# Side-chain replacements in a minibinder against a CULT domain

The target is a CULT domain-containing protein from Alphaproteobacteria.

Target sequence: MFDADQEISTGAETVEKPDDALYCAGCGHLVTRGRWAFAPEGGHTRICANPAGRMFTVICFLEAPGAADRGPPTDAFTWFAGHAWNFAHCRGCGDHLGWRYTSELDPPVFWGLIKDRLSSLPK

Starting minibinder sequence: PPVYPASELKALRNLLANMTPEEQEEWLREVQAQGFFTPEFIRILKEIIKAEQFKQRLKKKSQ

Computed backbone of the complex, before any changes:
Amino acid sequence: MFDADQEISTGAETVEKPDDALYCAGCGHLVTRGRWAFAPEGGHTRICANPAGRMFTVICFLEAPGAADRGPPTDAFTWFAGHAWNFAHCRGCGDHLGWRYTSELDPPVFWGLIKDRLSSLPK
Amino acid sequence: PPVYPASELKALRNLLANMTPEEQEEWLREVQAQGFFTPEFIRILKEIIKAEQFKQRLKKKSQ
């Protein structure tokens, strides 16, 4: 099993990778990571309007361990056809961060998070 | 004033019908806080919630 062992034996310090963590802008709780970014139809970043005309820049992720959803999902006014949504909040402080989207289709779950409520810097 | 499509209104009524009164009030507070709907439509939602809670009380009495 020749190839599996070579990559460990260098003895050099590992090259530091860029931190891809994204934190709640309000409290600094770790919410998600750039590695989980995902591009539904319309791209990874999408500008969406709610029924009252309020605009959000929404970034989509397949995983958001620092967010929690609330309430039953609904397809009312969904921005992503085929997916129902409920509100997503920061597990650290409870701030509204966006929406959790669910479907019986692929992907079965993703998170649409509001860009300006996430920060690449810890608080 | 904008008129929402009937399918969206049906989806909202169905959502609310499957909630307890406490869940309905929490959901209403959240959509108000976020500015999700116009103030005019919030008044309509309050009437829908009131009607739904009345139906739930009637079911409780028939048990």
């Amino acid at each position: 099993m020749f190839d599996a062992d070579q990559e460990i034996s260098t003895g050099a310090e590992t090259v530091e990778k860029p931190d891809d963590a994204l934190y709640c802008a309000g409290c600094g709780h770790l919410v998600t990571r750039g590695r989980w970014a995902f591009a539904p139809e319309g791209g990874h970043t999408r500008i969406c309007a709610n029924p009252a005309g309020r605009m959000f820049t929404v970034i989509c992720f397949l995983e958001a361990p620092g967010a929690a959803d609330r309430g039953p999902p609904t397809d009312a006014f969904t921005w992503f056809a085929g997916h129902a949504w409920n509100f997503a909040h920061c597990r650290g402080c409870g701030d509204h961060l966006g929406w959790r989207y669910t479907s019986e289709l692929d992907p079965p779950v993703f998170w649409g998070l509001i860009k300006d409520r996430l920060s690449s810097l810890p608080k | 004033p904008p008129v929402y499509p009937a399918s969206e209104l049906k989806a909202l009524r169905n959502l609310l019908a499957n909630m307890t009164p406490e869940e309905q009030e929490e959901w209403l507070r959240e959509v108000q806080a976020q500015g999700f709907f116009t103030p005019e439509f919030i008044r309509i939602l309050k009437e829908i919630i009131k009607a739904e809670q009345f139906k739930q009380r009637l079911k409780k009495k028939s048990q």

All structures and changes in binding described here are computational predictions rather than experimental observations.

## Round 1: A11->Q/E30->D

With A11->Q/E30->D, the modelled interface deteriorates relative to the starting design, which remains the reference. The binder's A11, in helix 1, rests against target A76, while its E30, in helix 2, lies on target F87 and hydrogen bonds to H89. Glutamine needs more room than alanine, and aspartate has less reach than glutamate. Either could matter, but the variant cannot be placed reliably on the target, so the cause is uncertain.

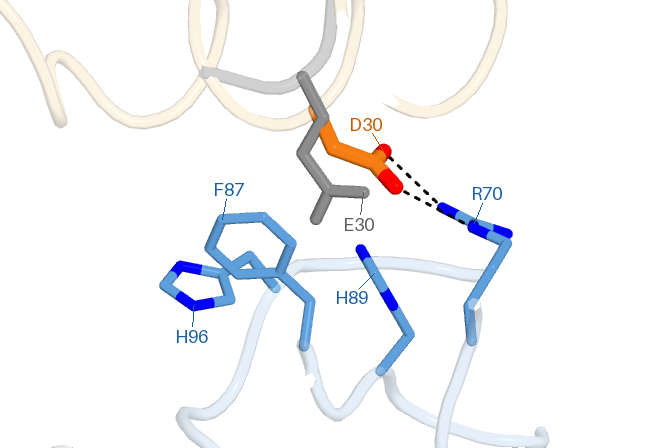
E30->D near target R70, F87, H89 and H96, with the old side chain gray, the new one orange and target residues blue. The close-ups each come from a single predicted structure, whose polar contacts are dashed; a bond that most other predictions lack is treated as absent in the text.

## Round 2: Q34->Y

Q34->Y improves the modelled interface and becomes the reference. In helix 2, Q34 packs against target F87 and H96, hydrogen bonds to H96, and uses its backbone to bond to R54. Tyrosine keeps the packing and the backbone bond but hydrogen bonds to H89 instead of H96. The binder's W27 also comes to rest on F87. An aromatic ring with a polar tip plausibly suits this patch of phenylalanine and histidines.

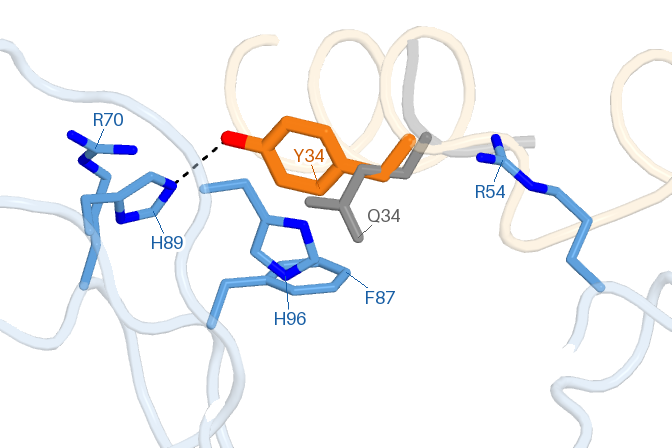
Q34->Y with target R54, R70, F87, H89 and H96.

## Round 3: E26->R

The modelled interface improves with E26->R, and the replacement is carried forward. In helix 2, E26 packs against target R70 and forms a salt bridge with it. Arginine still packs there but puts one positive charge near another, and the binder's E30 loses its hydrogen bond to target H89. These contacts do not explain the gain, though they suggest that this particular salt bridge is dispensable.

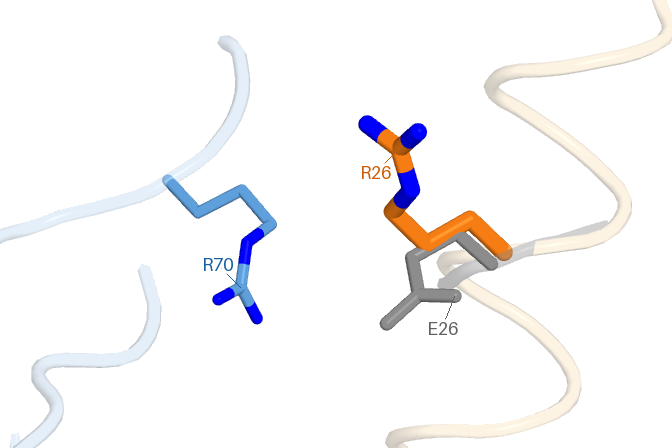
E26->R beside target R70.

## Round 4: L12->V/N18->K

Together, L12->V/N18->K improve the modelled interface, and both join the reference. Both lie in helix 1. L12 packs on target A76 and F77, which the shorter valine only grazes. N18 has no lasting target contact, whereas lysine reaches target P72, presumably with the hydrocarbon part of its side chain. Elsewhere, the binder's F36 loses contact with target N50. The new packing may outweigh the losses, but neither replacement is tested alone.

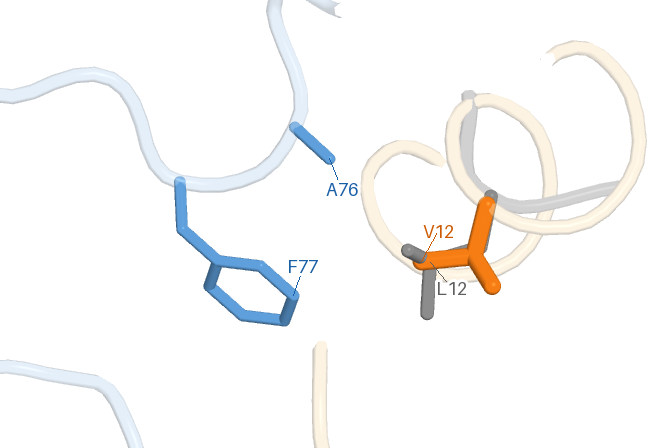
L12->V with target A76 and F77.

## Round 5: V31->A/F36->E

V31->A/F36->E makes the modelled interface deteriorate sharply, and the reference stands. Position 31, in helix 2, touches target F87 as either valine or alanine. F36, in the loop after that helix, nestles among target P51, F77, W85 and F87, with a backbone hydrogen bond to A52. Glutamate keeps that bond but loses F77 and W85, and the binder's Y34 no longer bonds to target H89. A charge among these nonpolar rings is a likely cause, although this pair cannot separate it from the smaller side chain at 31.

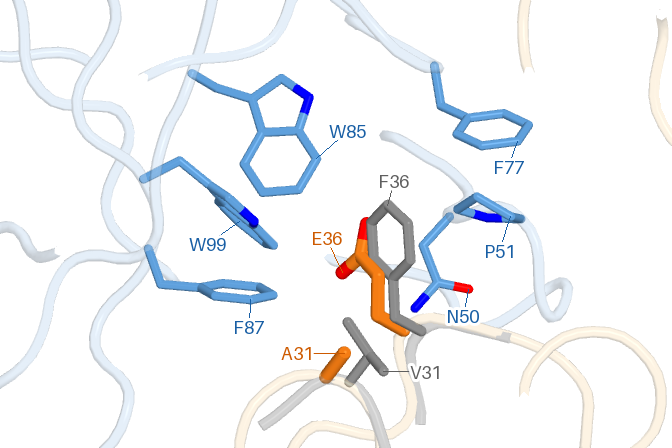
F36->E and V31->A with target N50, P51, F77, W85, F87 and W99.

## Round 6: F41->Q

Under F41->Q the modelled interface deteriorates, so phenylalanine stays. F41, in helix 3, makes no steady contact with the target, and glutamine merely brushes target P51 and A52. The larger change lies elsewhere: the binder's Y4 loses its packing on P51 and its hydrogen bond to that residue's backbone. New contacts of binder E8 with target A76 and binder F36 with target N50 evidently do not compensate. F41 may help hold the binder's N-terminal loop in position.

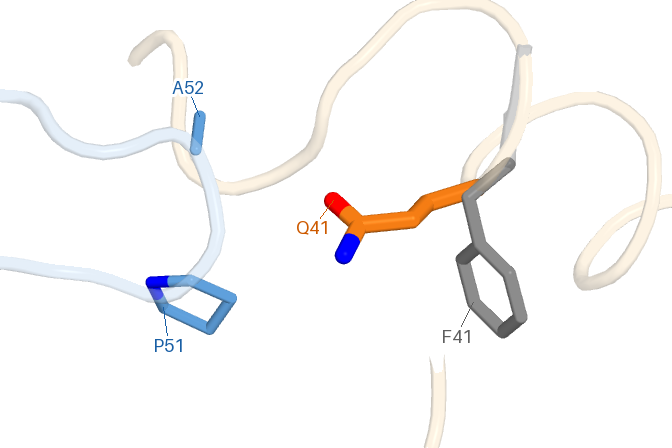
F41->Q near target P51 and A52.

## Round 7: E23->Q/F36->E

A large deterioration of the modelled interface follows E23->Q/F36->E, and neither is kept. E23, in helix 2, has no persistent target contact, while F36 occupies the hydrophobic patch around target W85. The variant yields no trustworthy binding arrangement, so its contacts cannot be read. Suspicion falls on F36->E, which this round shares with round 5.

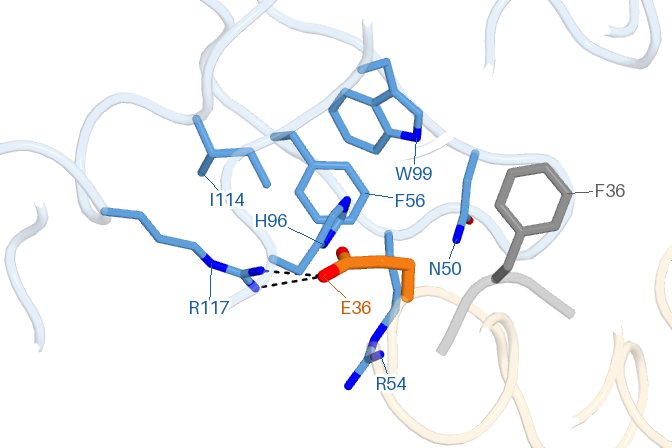
F36->E with target N50, R54, F56, H96, W99, I114 and R117.

## Round 8: P1->Q

P1->Q leaves the modelled interface essentially unchanged, and the reference keeps proline. Neither residue engages the target steadily from the tip of the binder's N-terminal loop, which probably explains the indifference.

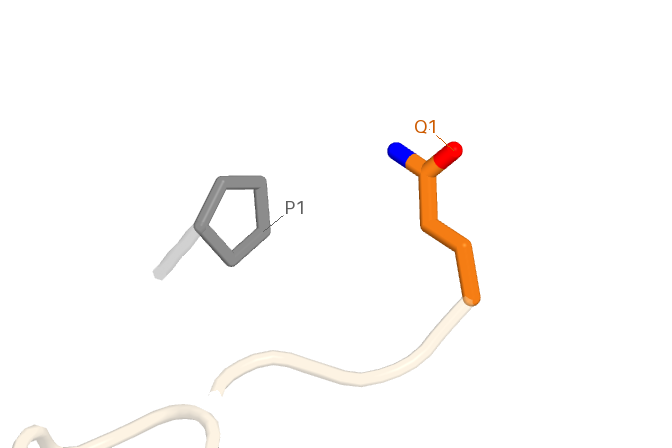
P1->Q, with the old binder laid onto the new pose and no target residue close enough to be drawn.

## Round 9: F36->E

On its own, F36->E causes the modelled interface to deteriorate severely and is not adopted. Glutamate retains the backbone bond to target A52 and touches N50, P51 and F87, but again loses F77 and W85. This replacement is therefore sufficient for a loss like those in rounds 5 and 7. The backbone bond apparently cannot make up for exchanging a well-packed ring for a carboxylate, which is costly to remove from water.

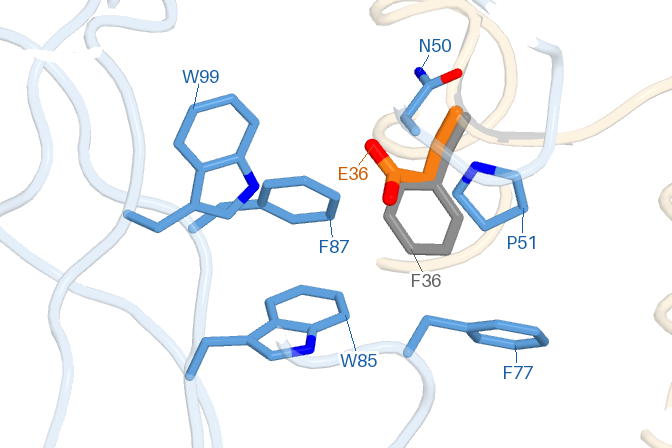
F36->E with target N50, P51, F77, W85, F87 and W99.

## Round 10: E8->M

The modelled interface deteriorates markedly with E8->M, leaving the reference as it is. From helix 1, E8 packs on target F77 and hydrogen bonds to its backbone. Methionine preserves the packing but not the bond, and the binder's Y4 loses its hold on target P51 and F77. The glutamate seems to anchor this end of the binder in a way that hydrophobic contact alone cannot.

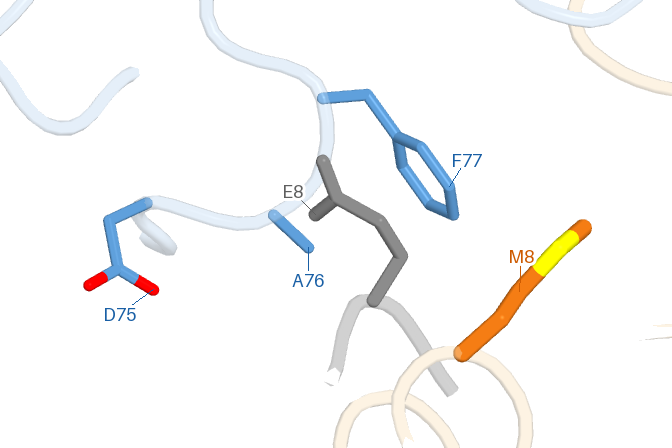
E8->M with target D75, A76 and F77.

## Round 11: Y34->W/F37->K

With Y34->W/F37->K, the modelled interface deteriorates greatly, and both are set aside. Tryptophan leaves tyrosine's site by target H89 and H96 for a broad patch that includes N50, P51, F56, W79, W85, F87 and W99. In the adjoining loop, F37 packs on target P51 and F77, whereas lysine only skims A52. The hydrogen bonds from binder Y4, G35 and F36 to target P51, N50 and A52, respectively, all disappear. Wider tryptophan packing thus comes with a disrupted loop fit, though the blame cannot be assigned to one replacement.

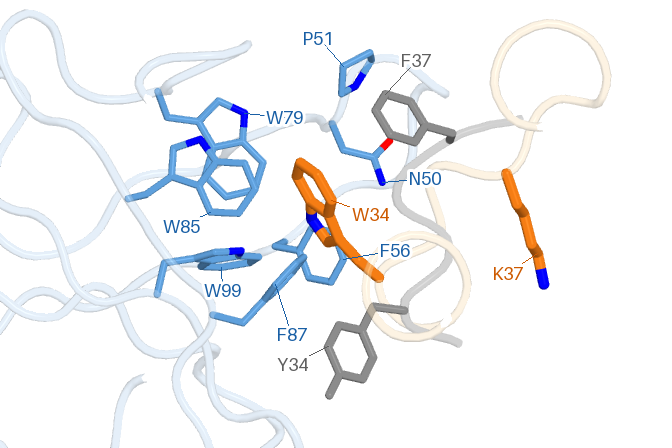
Y34->W and F37->K with target N50, P51, F56, W79, W85, F87 and W99.

## Round 12: E30->W/F37->G

E30->W/F37->G brings a steep deterioration of the modelled interface, so the reference holds. In the reference, the binder's E30 forms a salt bridge with target R70 and lies on F87. Tryptophan removes that charge, while glycine at 37 removes the ring that covers target P51 and F77 and may loosen the loop. Both are plausible costs, but the predicted placement is too uncertain to confirm either.

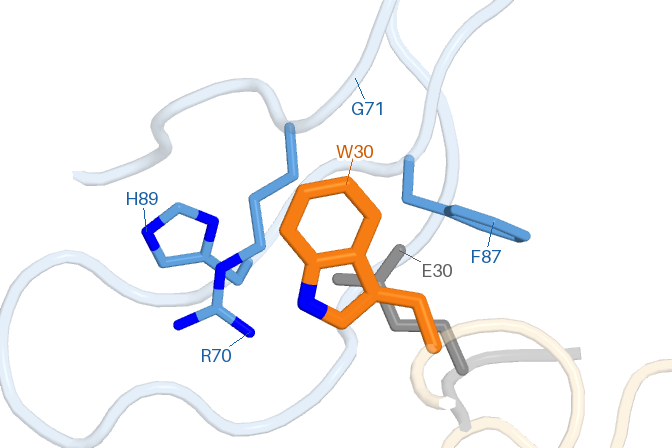
E30->W with target R70, G71, F87 and H89.

## Round 13: P1->Q/F41->Q

Combining P1->Q/F41->Q makes the modelled interface deteriorate, and the pair is dropped. Position 1 still has no steady target contact, Q41 grazes target P51, and the binder's Y4 again loses its packing and hydrogen bond there. Since P1->Q alone is neutral and F41->Q alone gives the same pattern, position 41 is the likely cause.

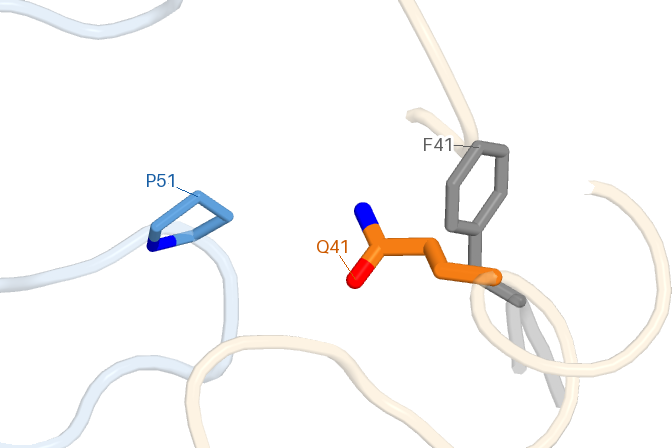
F41->Q near target P51.

## Round 14: E30->V

After E30->V the modelled interface deteriorates substantially, and glutamate is retained. Valine still touches target F87, but the salt bridge to R70 is gone and the binder shifts on the target. A long acidic side chain appears to help position helix 2. That would also fit the results with aspartate and tryptophan, although each of those comes with a second replacement.

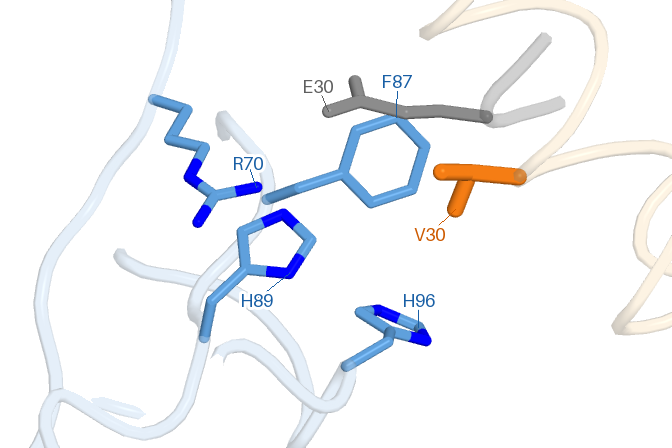
E30->V with target R70, F87, H89 and H96.

## Round 15: E8->R/Y34->F

For E8->R/Y34->F, the modelled interface deteriorates heavily, and the reference is unchanged. Arginine removes the binder carboxylate that bonds to the backbone of target F77, and phenylalanine lacks the hydroxyl that tyrosine can offer target H89. No dependable complex emerges to show the new contacts. Round 10 makes position 8 a suspect, but the value of the hydroxyl remains unresolved.

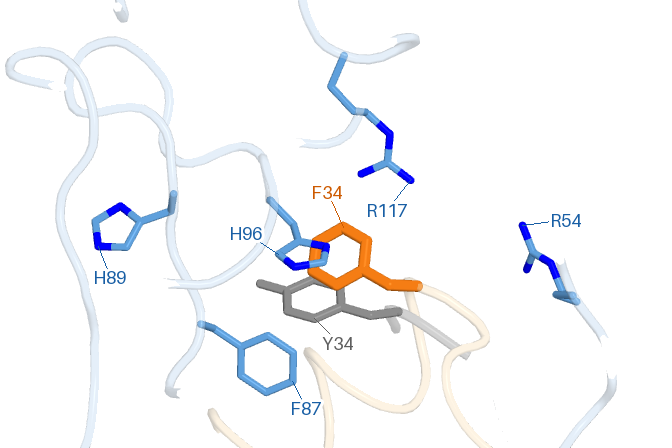
Y34->F with target R54, F87, H89, H96 and R117.

## Round 16: V3->T

The modelled interface stays about the same with V3->T, which is not carried forward. The two side chains are similar in shape, and neither makes lasting contact with the target from this spot in the binder's N-terminal loop.

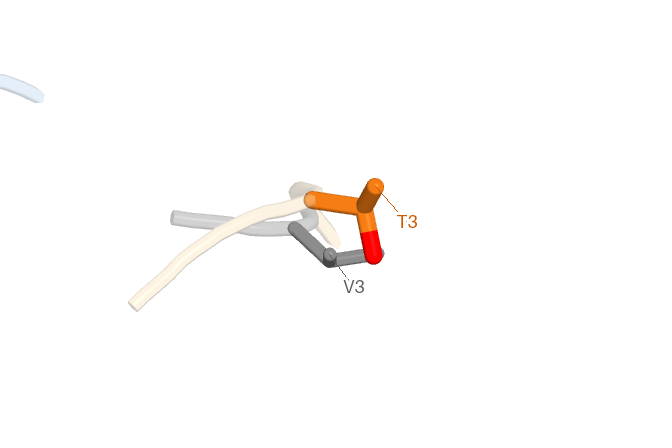
V3->T, with no target residue close enough to be drawn.

## The resulting design

The best design is the reference established in round 4, carrying L12->V/N18->K/E26->R/Q34->Y. Its interface is modelled with confidence and is predicted to be far better than that of the starting design.

Final sequence: PPVYPASELKAVRNLLAKMTPEEQERWLREVQAYGFFTPEFIRILKEIIKAEQFKQRLKKKSQ

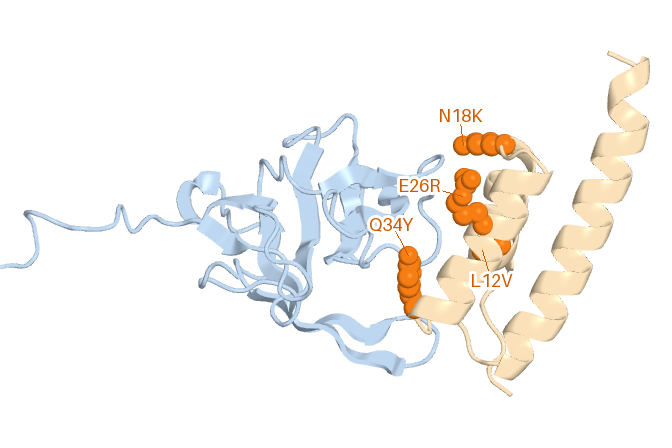
The whole final complex, with the target pale blue, the binder pale orange and side chains that differ from the start as orange spheres.

## What this target wants from a binder

The predictions favor aromatic packing on the target's P51, F77, W85 and F87. Binder F36 is the clearest case, and F37 probably helps, although it is never replaced alone. Backbone hydrogen bonds from binder G35 and F36 to target N50 and A52 accompany this packing. Tyrosine is preferred to glutamine at binder position 34, where it meets target F87, H89 and H96.

The favored polar anchors are binder E8, bonded to the backbone of target F77, and binder E30, paired with target R70. Binder Y4 packs on and bonds to target P51, apparently supported by E8 and F41. Further packing comes from binder A11, L15, K18 and M19 along target P72, T74 and A76. Arginine is favored over glutamate at binder position 26 for reasons the contacts leave open, while positions 1 and 3 tolerate the replacements tried.

The predictions argue against an acidic side chain at binder position 36, against trading the glutamates at 8 and 30 for nonpolar residues, and against making F41 polar, even though it has no steady contact with the target.